The target was a Glyoxalase/Bleomycin resistance protein/Dioxygenase superfamily protein from Alphaproteobacteria: MAPAAGYPTLRVARPANDLAALHRFYCDGAGFSELTSFDHNGYQGLILGIPEAKWHLELLREEGVRAPRCNSDEHLLVLYMPEDQLWQTAIDRMQHHGYKPVRSHNPYWDDVGMTFEDPEGYRIVFQRRAWTL

The starting binder was an antibody Fv: VH: QVQLVESGGGVVQPGRSLRLSCAASGFTFSSYDMHWVRQAPGKGLEWVALITPGGVIKYYSDSVKGRFTISRDNSKNTLYLQLKSLRPDDTAVYYCVGGIRRNTNELYAHWGQGTLVTVSS VL: DIQMTQSPSSLSASIGDRVTITCRASRHISNFLNWYQHKPGRAPKLLIYEASNLQAGVPSRFSGSGSGTDFTFTISSLQPEDFATYYCQQGSSSPYAFGGGTKVDIK

Here is the predicted structure of the unmutated complex.
Amino acid sequence: MAPAAGYPTLRVARPANDLAALHRFYCDGAGFSELTSFDHNGYQGLILGIPEAKWHLELLREEGVRAPRCNSDEHLLVLYMPEDQLWQTAIDRMQHHGYKPVRSHNPYWDDVGMTFEDPEGYRIVFQRRAWTL
Amino acid sequence: QVQLVESGGGVVQPGRSLRLSCAASGFTFSSYDMHWVRQAPGKGLEWVALITPGGVIKYYSDSVKGRFTISRDNSKNTLYLQLKSLRPDDTAVYYCVGGIRRNTNELYAHWGQGTLVTVSS
Amino acid sequence: DIQMTQSPSSLSASIGDRVTITCRASRHISNFLNWYQHKPGRAPKLLIYEASNLQAGVPSRFSGSGSGTDFTFTISSLQPEDFATYYCQQGSSSPYAFGGGTKVDIK
């Protein structure tokens, strides 16, 4: 996926221990696709996201290394989803797969959004509004 | 034309091992979830194992967990199943299956003709 | 694990009959339910995905419906080539369990 003219592609990279559990959370639950993956030189990686989006999430497991659980409830991935039906479908899918929303640290995110915590303590917010400057 | 061709089945004694192979052609093998599904004589279809496109994530049914190992070689378009500590109730036709995830639904789009594994004394 | 209960386990039908098969999931699976046809000596074949979508090349006499836990598969007018065993399979989460199957015999 090449970036648009003059705009970079965003990667969010995070350490991971249990790639199978995270694959369920982000792919089955959040609806991300496995864009690619790799397993070489003691590193296993999942590259997850939405095809054609200008962002993706990397989950990286290093052999022999225990990744720490996320140490802050304020580390967020936020997806702005202005379409009510798309937002509702995402929430229903998360809960259908057994993931329950958590109360956000900043209550701003609870007003028109829902927050979920992955198995390793990182959080995603589905925010029901458009983002504009 | 999509083809999945299994090989490596045979008759073995309990406690022995076998390695099944599946040669894939006619589709982009590296973009598919790959599965093994088996059918014991007179029984229904049973899902056995899954490996994701990059080979990083593997899932197993409880009946084979710890004894079977799924793997793939995307450079050779080949899926494998290593069967260890075989039991008589592992006797089945083993199908190589190409799966796709459509709107988070996993479906079995491509099937091989199967290879028979018989485990008997 | 999600268990799939399929009924009936077998049925007999004549050419031209309407055939209905049901599948029940042990928990809510939205529309993540697929249907397959399996004839002896052949590979299984996908007929319907996401509960109601007809796979390309599959005749329109096959249909599916349902959501949540209760799903129905229908052959509107049974043809000679439709005598087979039919399976539902949940696509929600591993293990991606099959129903027990329904054998459709001529009579």

Numbering runs sequentially along each chain and follows no antibody scheme. No affinity was measured, so every structure and outcome here is a prediction.

The site spanned helices and strands of the target. In CDR-H2, the heavy-chain G54 backbone hydrogen-bonded to target strand residues E34 and S37, while heavy-chain V56, I57 and Y59 covered a surface running from target Q44 and L46 to helical L19, A20, H23 and R24. In CDR-H3, heavy-chain R101 paired with target D28, and heavy-chain T104 rested on target R93. Light-chain H28 and S92 hydrogen-bonded to the patch formed by target helix residues H96 and H97. Each round was built on and compared with the baseline, the best design up to that point.

In round 1, after heavy-chain K58→I, the predicted affinity was lower. This CDR-H2 lysine had no lasting contact with the target, and the variant could not be placed reliably, so the contacts did not explain the loss.

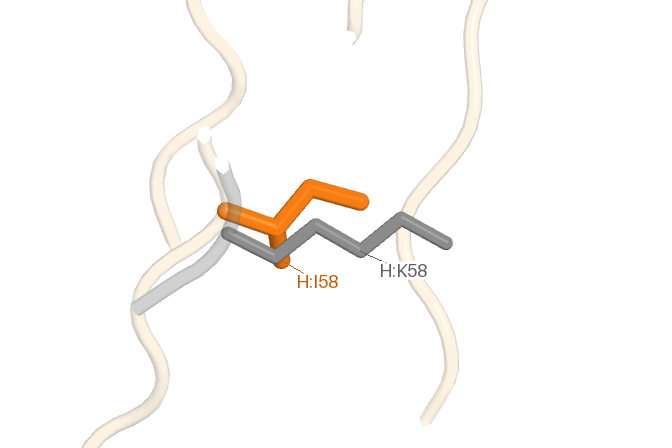
Heavy-chain K58→I, with the old side chain gray and the new one orange; target residues, blue in close-ups, are too distant to appear here. These views use one predicted model apiece and draw its polar contacts as dashes; the discussion ignores those that don't recur across predictions.

For round 2, our model suggested that heavy-chain R101→K hindered recognition of the target. Arginine had formed a salt bridge with target D28, whereas the lysine variant had no dependable binding position. Since both are positive, arginine's longer reach or its flat, hydrogen-bonding guanidinium group probably mattered as well as charge.

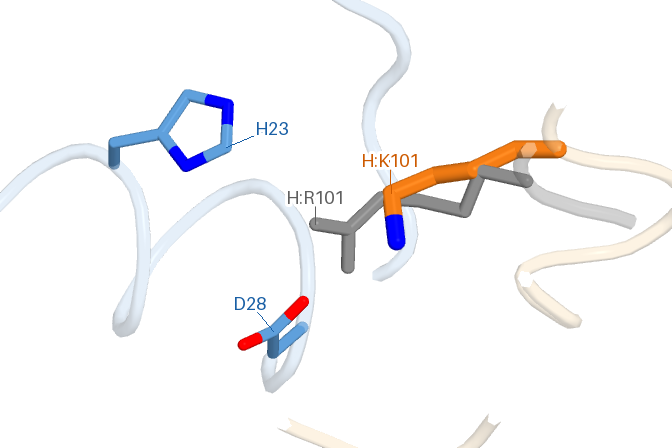
Heavy-chain R101→K beside target H23 and D28.

Round 3 combined heavy-chain I57→T and Y59→G, and the computed outcome was a greatly destabilized complex. The isoleucine had nestled among target L19, A20, H23 and L46, and the tyrosine had lain against target R24 while hydrogen-bonding to the A20 backbone. The variant's placement was uncertain. Removing so much nonpolar surface was a plausible cause, though the swaps could not be judged separately.

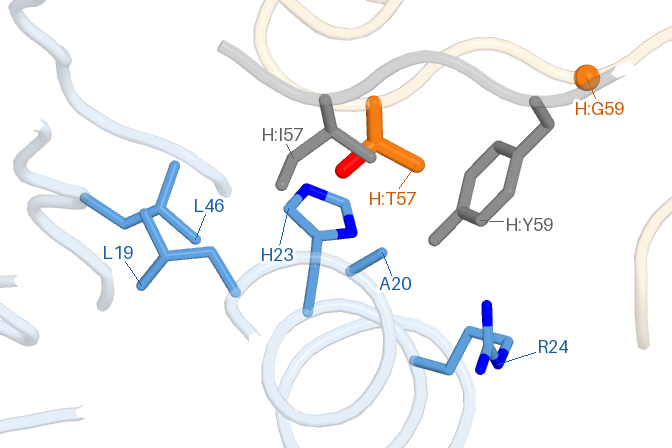
Heavy-chain I57→T and Y59→G with target L19, A20, H23, R24 and L46.

Introduced in round 4, heavy-chain V56→I gave a predicted affinity that was roughly conserved. Valine had touched target Q44 and L46, while isoleucine kept only Q44. The extra carbon brought no evident benefit, and the starting design remained the baseline.

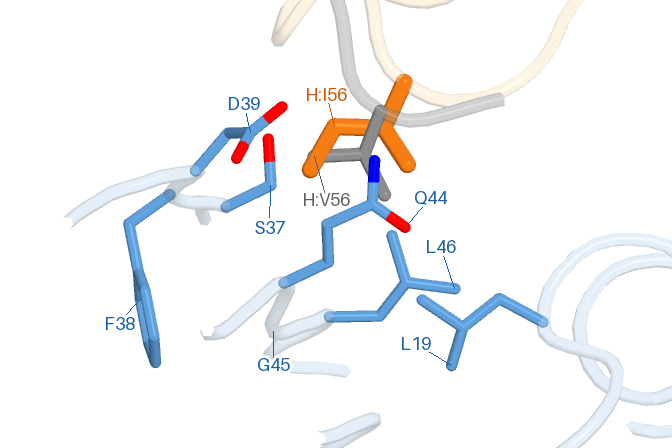
Heavy-chain V56→I among target residues including F38, Q44 and L46.

Following light-chain S30→D in round 5, the binder was predicted to bind much more strongly. The CDR-L1 serine had only grazed target H96, but aspartate pressed against it and formed a hydrogen bond, a natural pairing of a carboxylate with a histidine ring NH. Elsewhere, light-chain F32 settled onto target R93 and the light-chain S94 backbone bonded to target R24, although heavy-chain V56 lost target Q44. The swap seemed to seat the light chain better as a whole, and it entered the baseline.

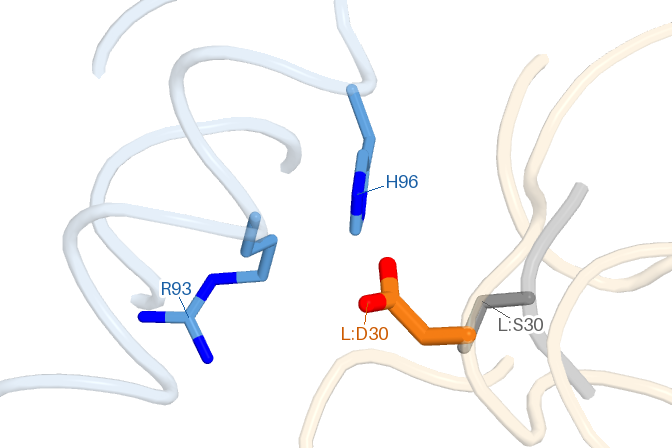
Light-chain S30→D with target R93 and H96.

As a result of light-chain R27→I in round 6, much of the modelled affinity was lost. Arginine had hydrogen-bonded to the backbone of target H96, which an isoleucine side chain cannot do. That was a likely explanation, but no trustworthy complex emerged to support it.

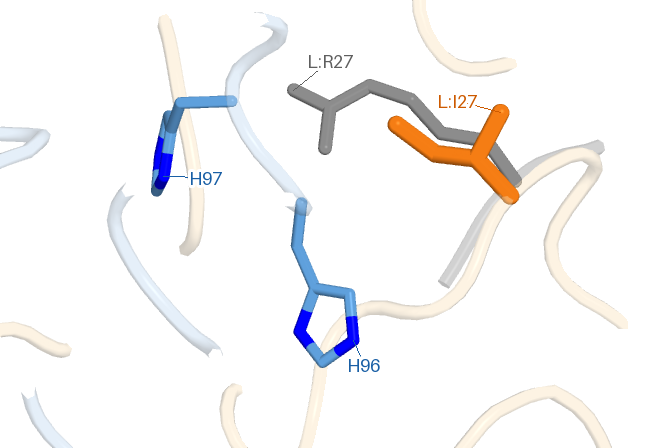
Light-chain R27→I, overlaid on the earlier design's pose, with target H96 and H97.

After heavy-chain R101→F in round 7, the computed affinity was far lower. Phenylalanine has no charge with which to replace the salt bridge to target D28, and the binding arrangement became uncertain. Together with the lysine result, this suggested a particular need for arginine.

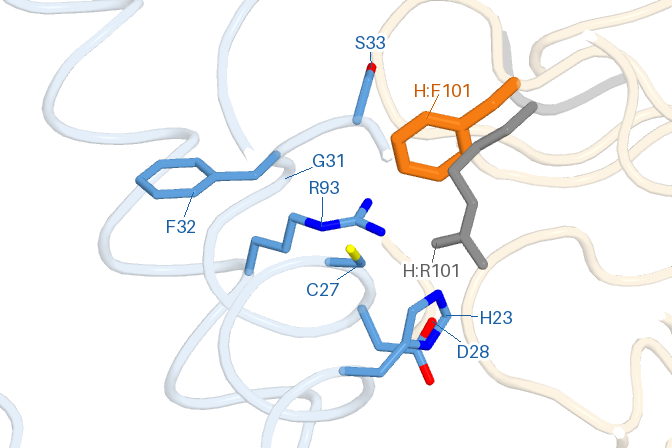
Heavy-chain R101→F amid target residues including H23, C27, D28 and R93.

In round 8, our model suggested that heavy-chain P53→S severely hindered recognition. Proline had merely brushed target E34, and the variant could not be positioned with confidence, so direct contacts explained little. Serine may have loosened CDR-H2 without adding an interaction in return.

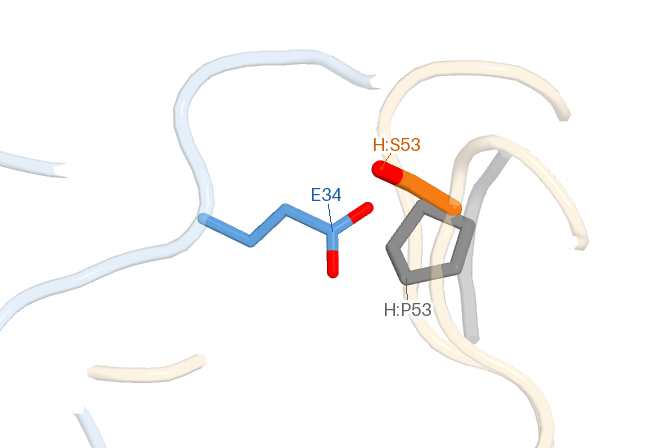
Heavy-chain P53→S next to target E34.

Round 9 paired heavy-chain G54→S with light-chain Y96→W, and the predicted outcome was a much less stable complex. The glycine backbone had bonded to target E34, while the CDR-L3 tyrosine had scarcely reached target D28. The new contacts could not be established. Both swaps added bulk, and either might have crowded its loop.

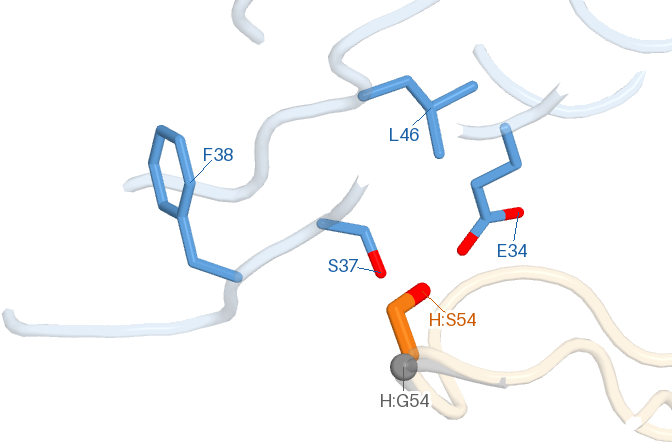
Heavy-chain G54→S, superimposed on the earlier design's pose, with target E34, S37, F38 and L46.

Introduced in round 10, light-chain D30→P left the expected affinity badly compromised. Proline still lay against target H96 but lacked aspartate's hydrogen bond. The packing of light-chain F32 on target R93 and the backbone bond from light-chain S94 to target R24 also vanished. Both had arrived with the aspartate, which supported its role as an anchor, though proline may also have distorted the loop.

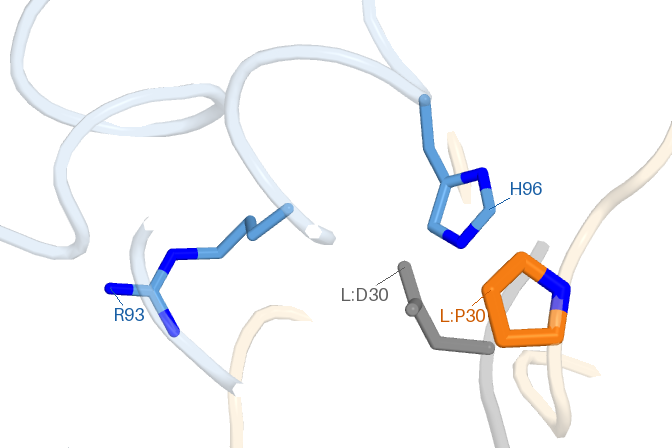
Light-chain D30→P with target R93 and H96.

Following light-chain S94→A in round 11, the binder was predicted to bind about as strongly as before. Serine had bonded to target R24 through both backbone and side chain, and alanine kept the backbone bond. Light-chain R27 gained contact with target H97, while heavy-chain Y59 lost a hydrogen bond to target H23. The serine hydroxyl appeared dispensable, but the swap was not kept.

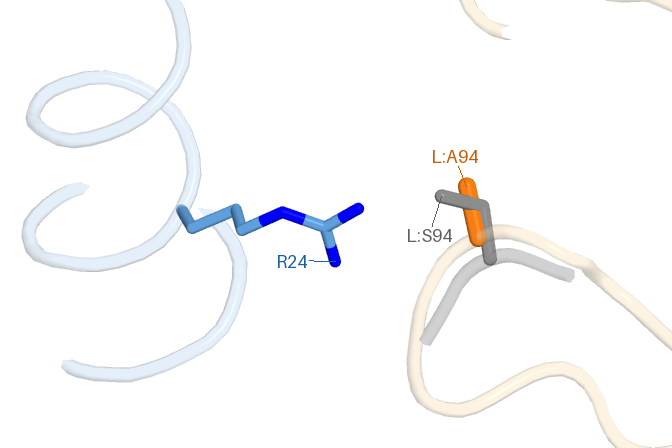
Light-chain S94→A beside target R24.

As a result of heavy-chain P53→K in round 12, predicted affinity was gained. Where proline had hardly met target E34, lysine lay along it and hydrogen-bonded to its backbone. Heavy-chain T52 also gained a bond to target E34, and light-chain R27 packed against target H97. Although lysine and glutamate carry opposite charges, no salt bridge appeared, so the advantage over serine may have come from reach. The lysine joined light-chain D30 in the baseline.

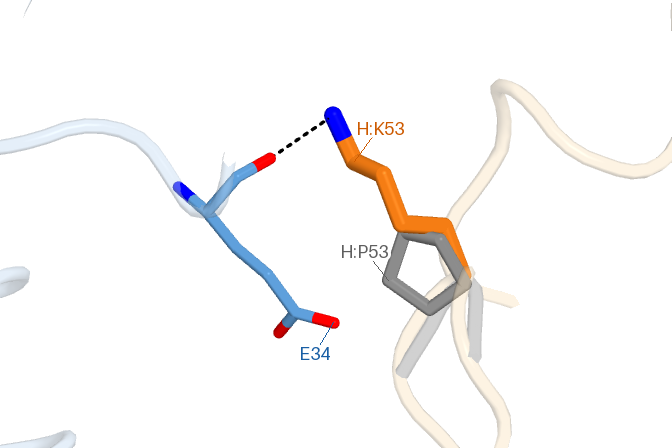
Heavy-chain P53→K next to target E34.

After heavy-chain Y59→W and light-chain R27→Y in round 13, the modelled affinity was far lower. Heavy-chain Y59 had packed against target A20 and R24 and bonded to H23 and the A20 backbone. Light-chain R27 had rested on target H96 and H97, bonding to the H96 backbone. No reliable arrangement was found for the variant. Either new ring could have disrupted those bonds, so the loss could not be assigned to one.

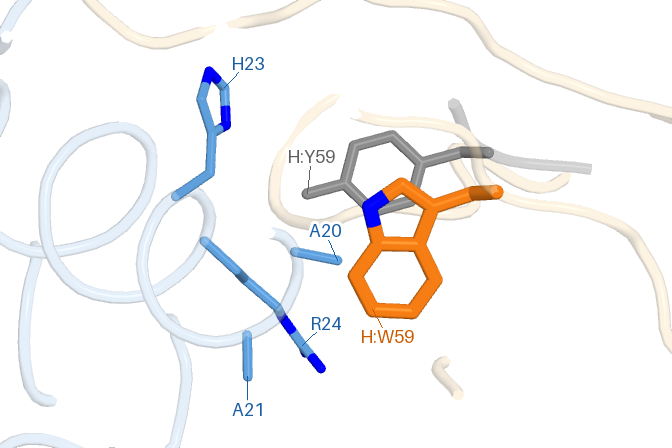
Heavy-chain Y59→W with target A20, A21, H23 and R24.

For round 14, our model suggested that heavy-chain G54→Y with light-chain S94→H greatly hindered recognition. The tyrosine spread across target E34, L35, T36 and S37, bonding to the L35 backbone, and the histidine bonded to target R24 and D28. However, the original backbone bonds at both positions disappeared. So did the bond from heavy-chain K53 to the target E34 backbone, and the packing of heavy-chain Y59 on target R24 and heavy-chain T104 on target D28. The new contacts apparently came at the expense of the wider fit.

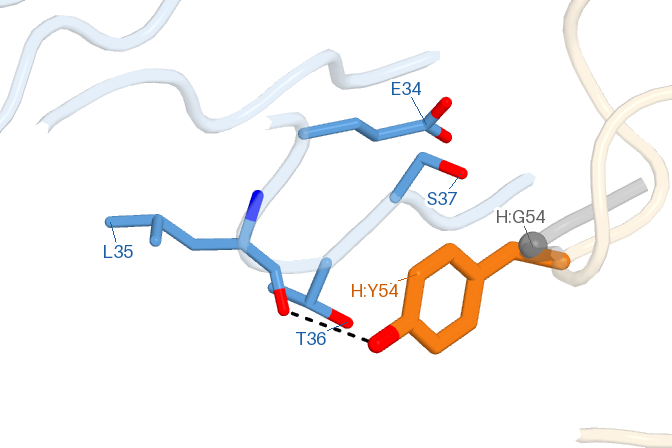
Heavy-chain G54→Y with target E34, L35, T36 and S37.

The computed outcome of light-chain S93→N, in round 15, was a destabilized complex. Serine had only skimmed target R24, D28 and H97, whereas asparagine packed against D28 and H97 without hydrogen-bonding to them. Covering a polar amide without giving it a partner may have cost more than the packing returned.

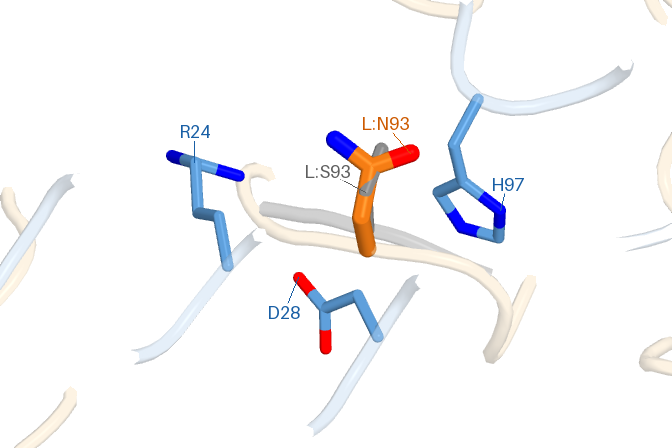
Light-chain S93→N with target R24, D28 and H97.

Introduced together in round 16, heavy-chain D33→E and light-chain S93→T gave an improved predicted affinity. Threonine turned serine's glancing contacts into hydrogen bonds with target R24 and D28. In CDR-H1, the aspartate had made no steady contact, and the longer glutamate came near target E34, a normally unfavorable meeting of like charges. Heavy-chain Y59 gained packing on target H23, while heavy-chain T52 lost its bond to target E34. The threonine's chemistry looked more favorable, but neither swap was tested alone, and both entered the baseline.

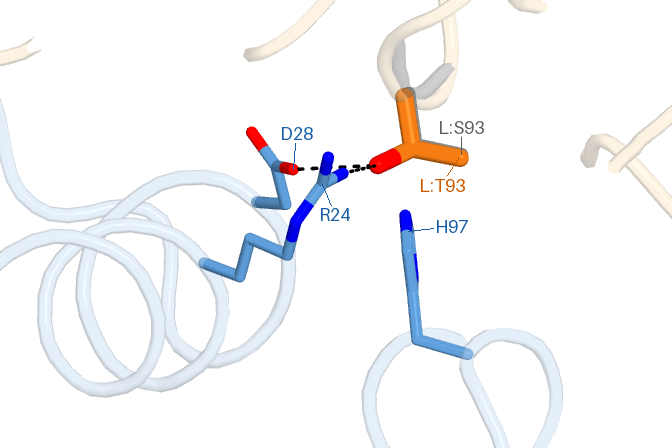
Light-chain S93→T with target R24, D28 and H97.

As a result of heavy-chain T52→M in round 17, a great deal of predicted affinity was lost. Threonine had made only faint contact with target H23 and E34, and the variant's position was unresolved, so the contacts offered no clear reason. Methionine may have been too long for the available space. The baseline stayed as it was.

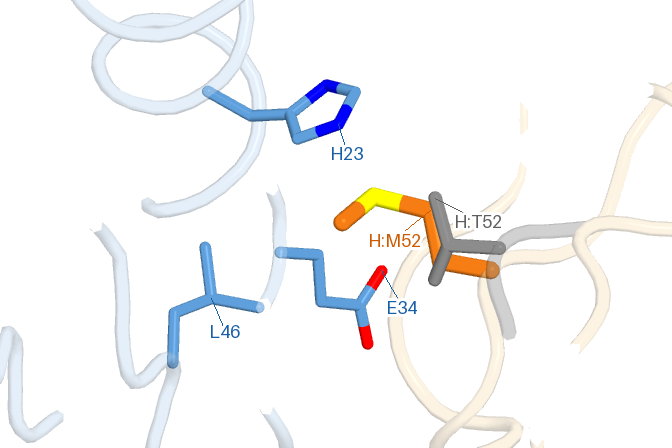
Heavy-chain T52→M, overlaid on the earlier design's pose, with target H23, E34 and L46.

The best design overall carried heavy-chain D33→E and P53→K with light-chain S30→D and S93→T: VH: QVQLVESGGGVVQPGRSLRLSCAASGFTFSSYEMHWVRQAPGKGLEWVALITKGGVIKYYSDSVKGRFTISRDNSKNTLYLQLKSLRPDDTAVYYCVGGIRRNTNELYAHWGQGTLVTVSS VL: DIQMTQSPSSLSASIGDRVTITCRASRHIDNFLNWYQHKPGRAPKLLIYEASNLQAGVPSRFSGSGSGTDFTFTISSLQPEDFATYYCQQGSTSPYAFGGGTKVDIK

Its interface was modelled with confidence, and it was predicted to bind far better than the starting design.

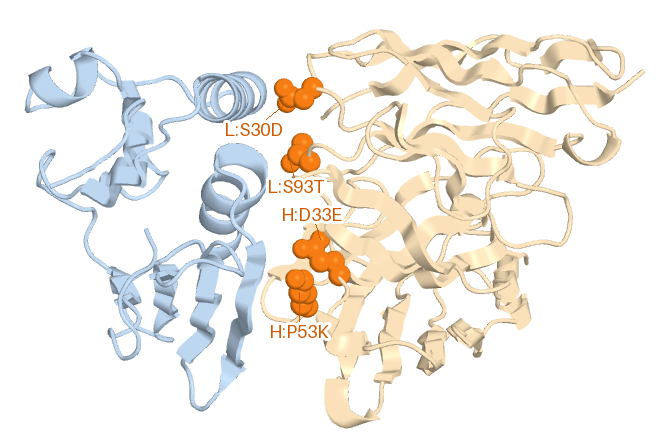
The whole final complex, with the target pale blue, the binder pale orange and the side chains that differ from the start as orange spheres.

Against this target, the predictions favored a nonpolar CDR-H2 patch supported by well-placed polar contacts. Heavy-chain I57 and Y59 supplied aliphatic and aromatic surface over target L19, A20, H23, R24 and L46, and either valine or isoleucine served at heavy-chain position 56. Target D28 was best met by arginine at heavy-chain 101, and target E34 by a long lysine at heavy-chain 53 beside the backbone of heavy-chain G54. Around target H96, the predictions favored hydrogen-bonding side chains, notably light-chain D30 and R27. Small residues suited target R24 and D28: threonine at light-chain 93, at least alongside heavy-chain E33, and serine or alanine at light-chain 94.

The predictions argued against replacing heavy-chain R101 even with lysine, removing the hydrogen bonds to target H96, shrinking heavy-chain I57 and Y59 together, or putting asparagine at light-chain 93. Larger residues at heavy-chain 54 and 59 also fared poorly, though they were tried only in paired swaps. Finally, having little target contact did not make a position safe to change, since methionine at heavy-chain 52, serine at 53 and isoleucine at 58 each weakened predicted binding.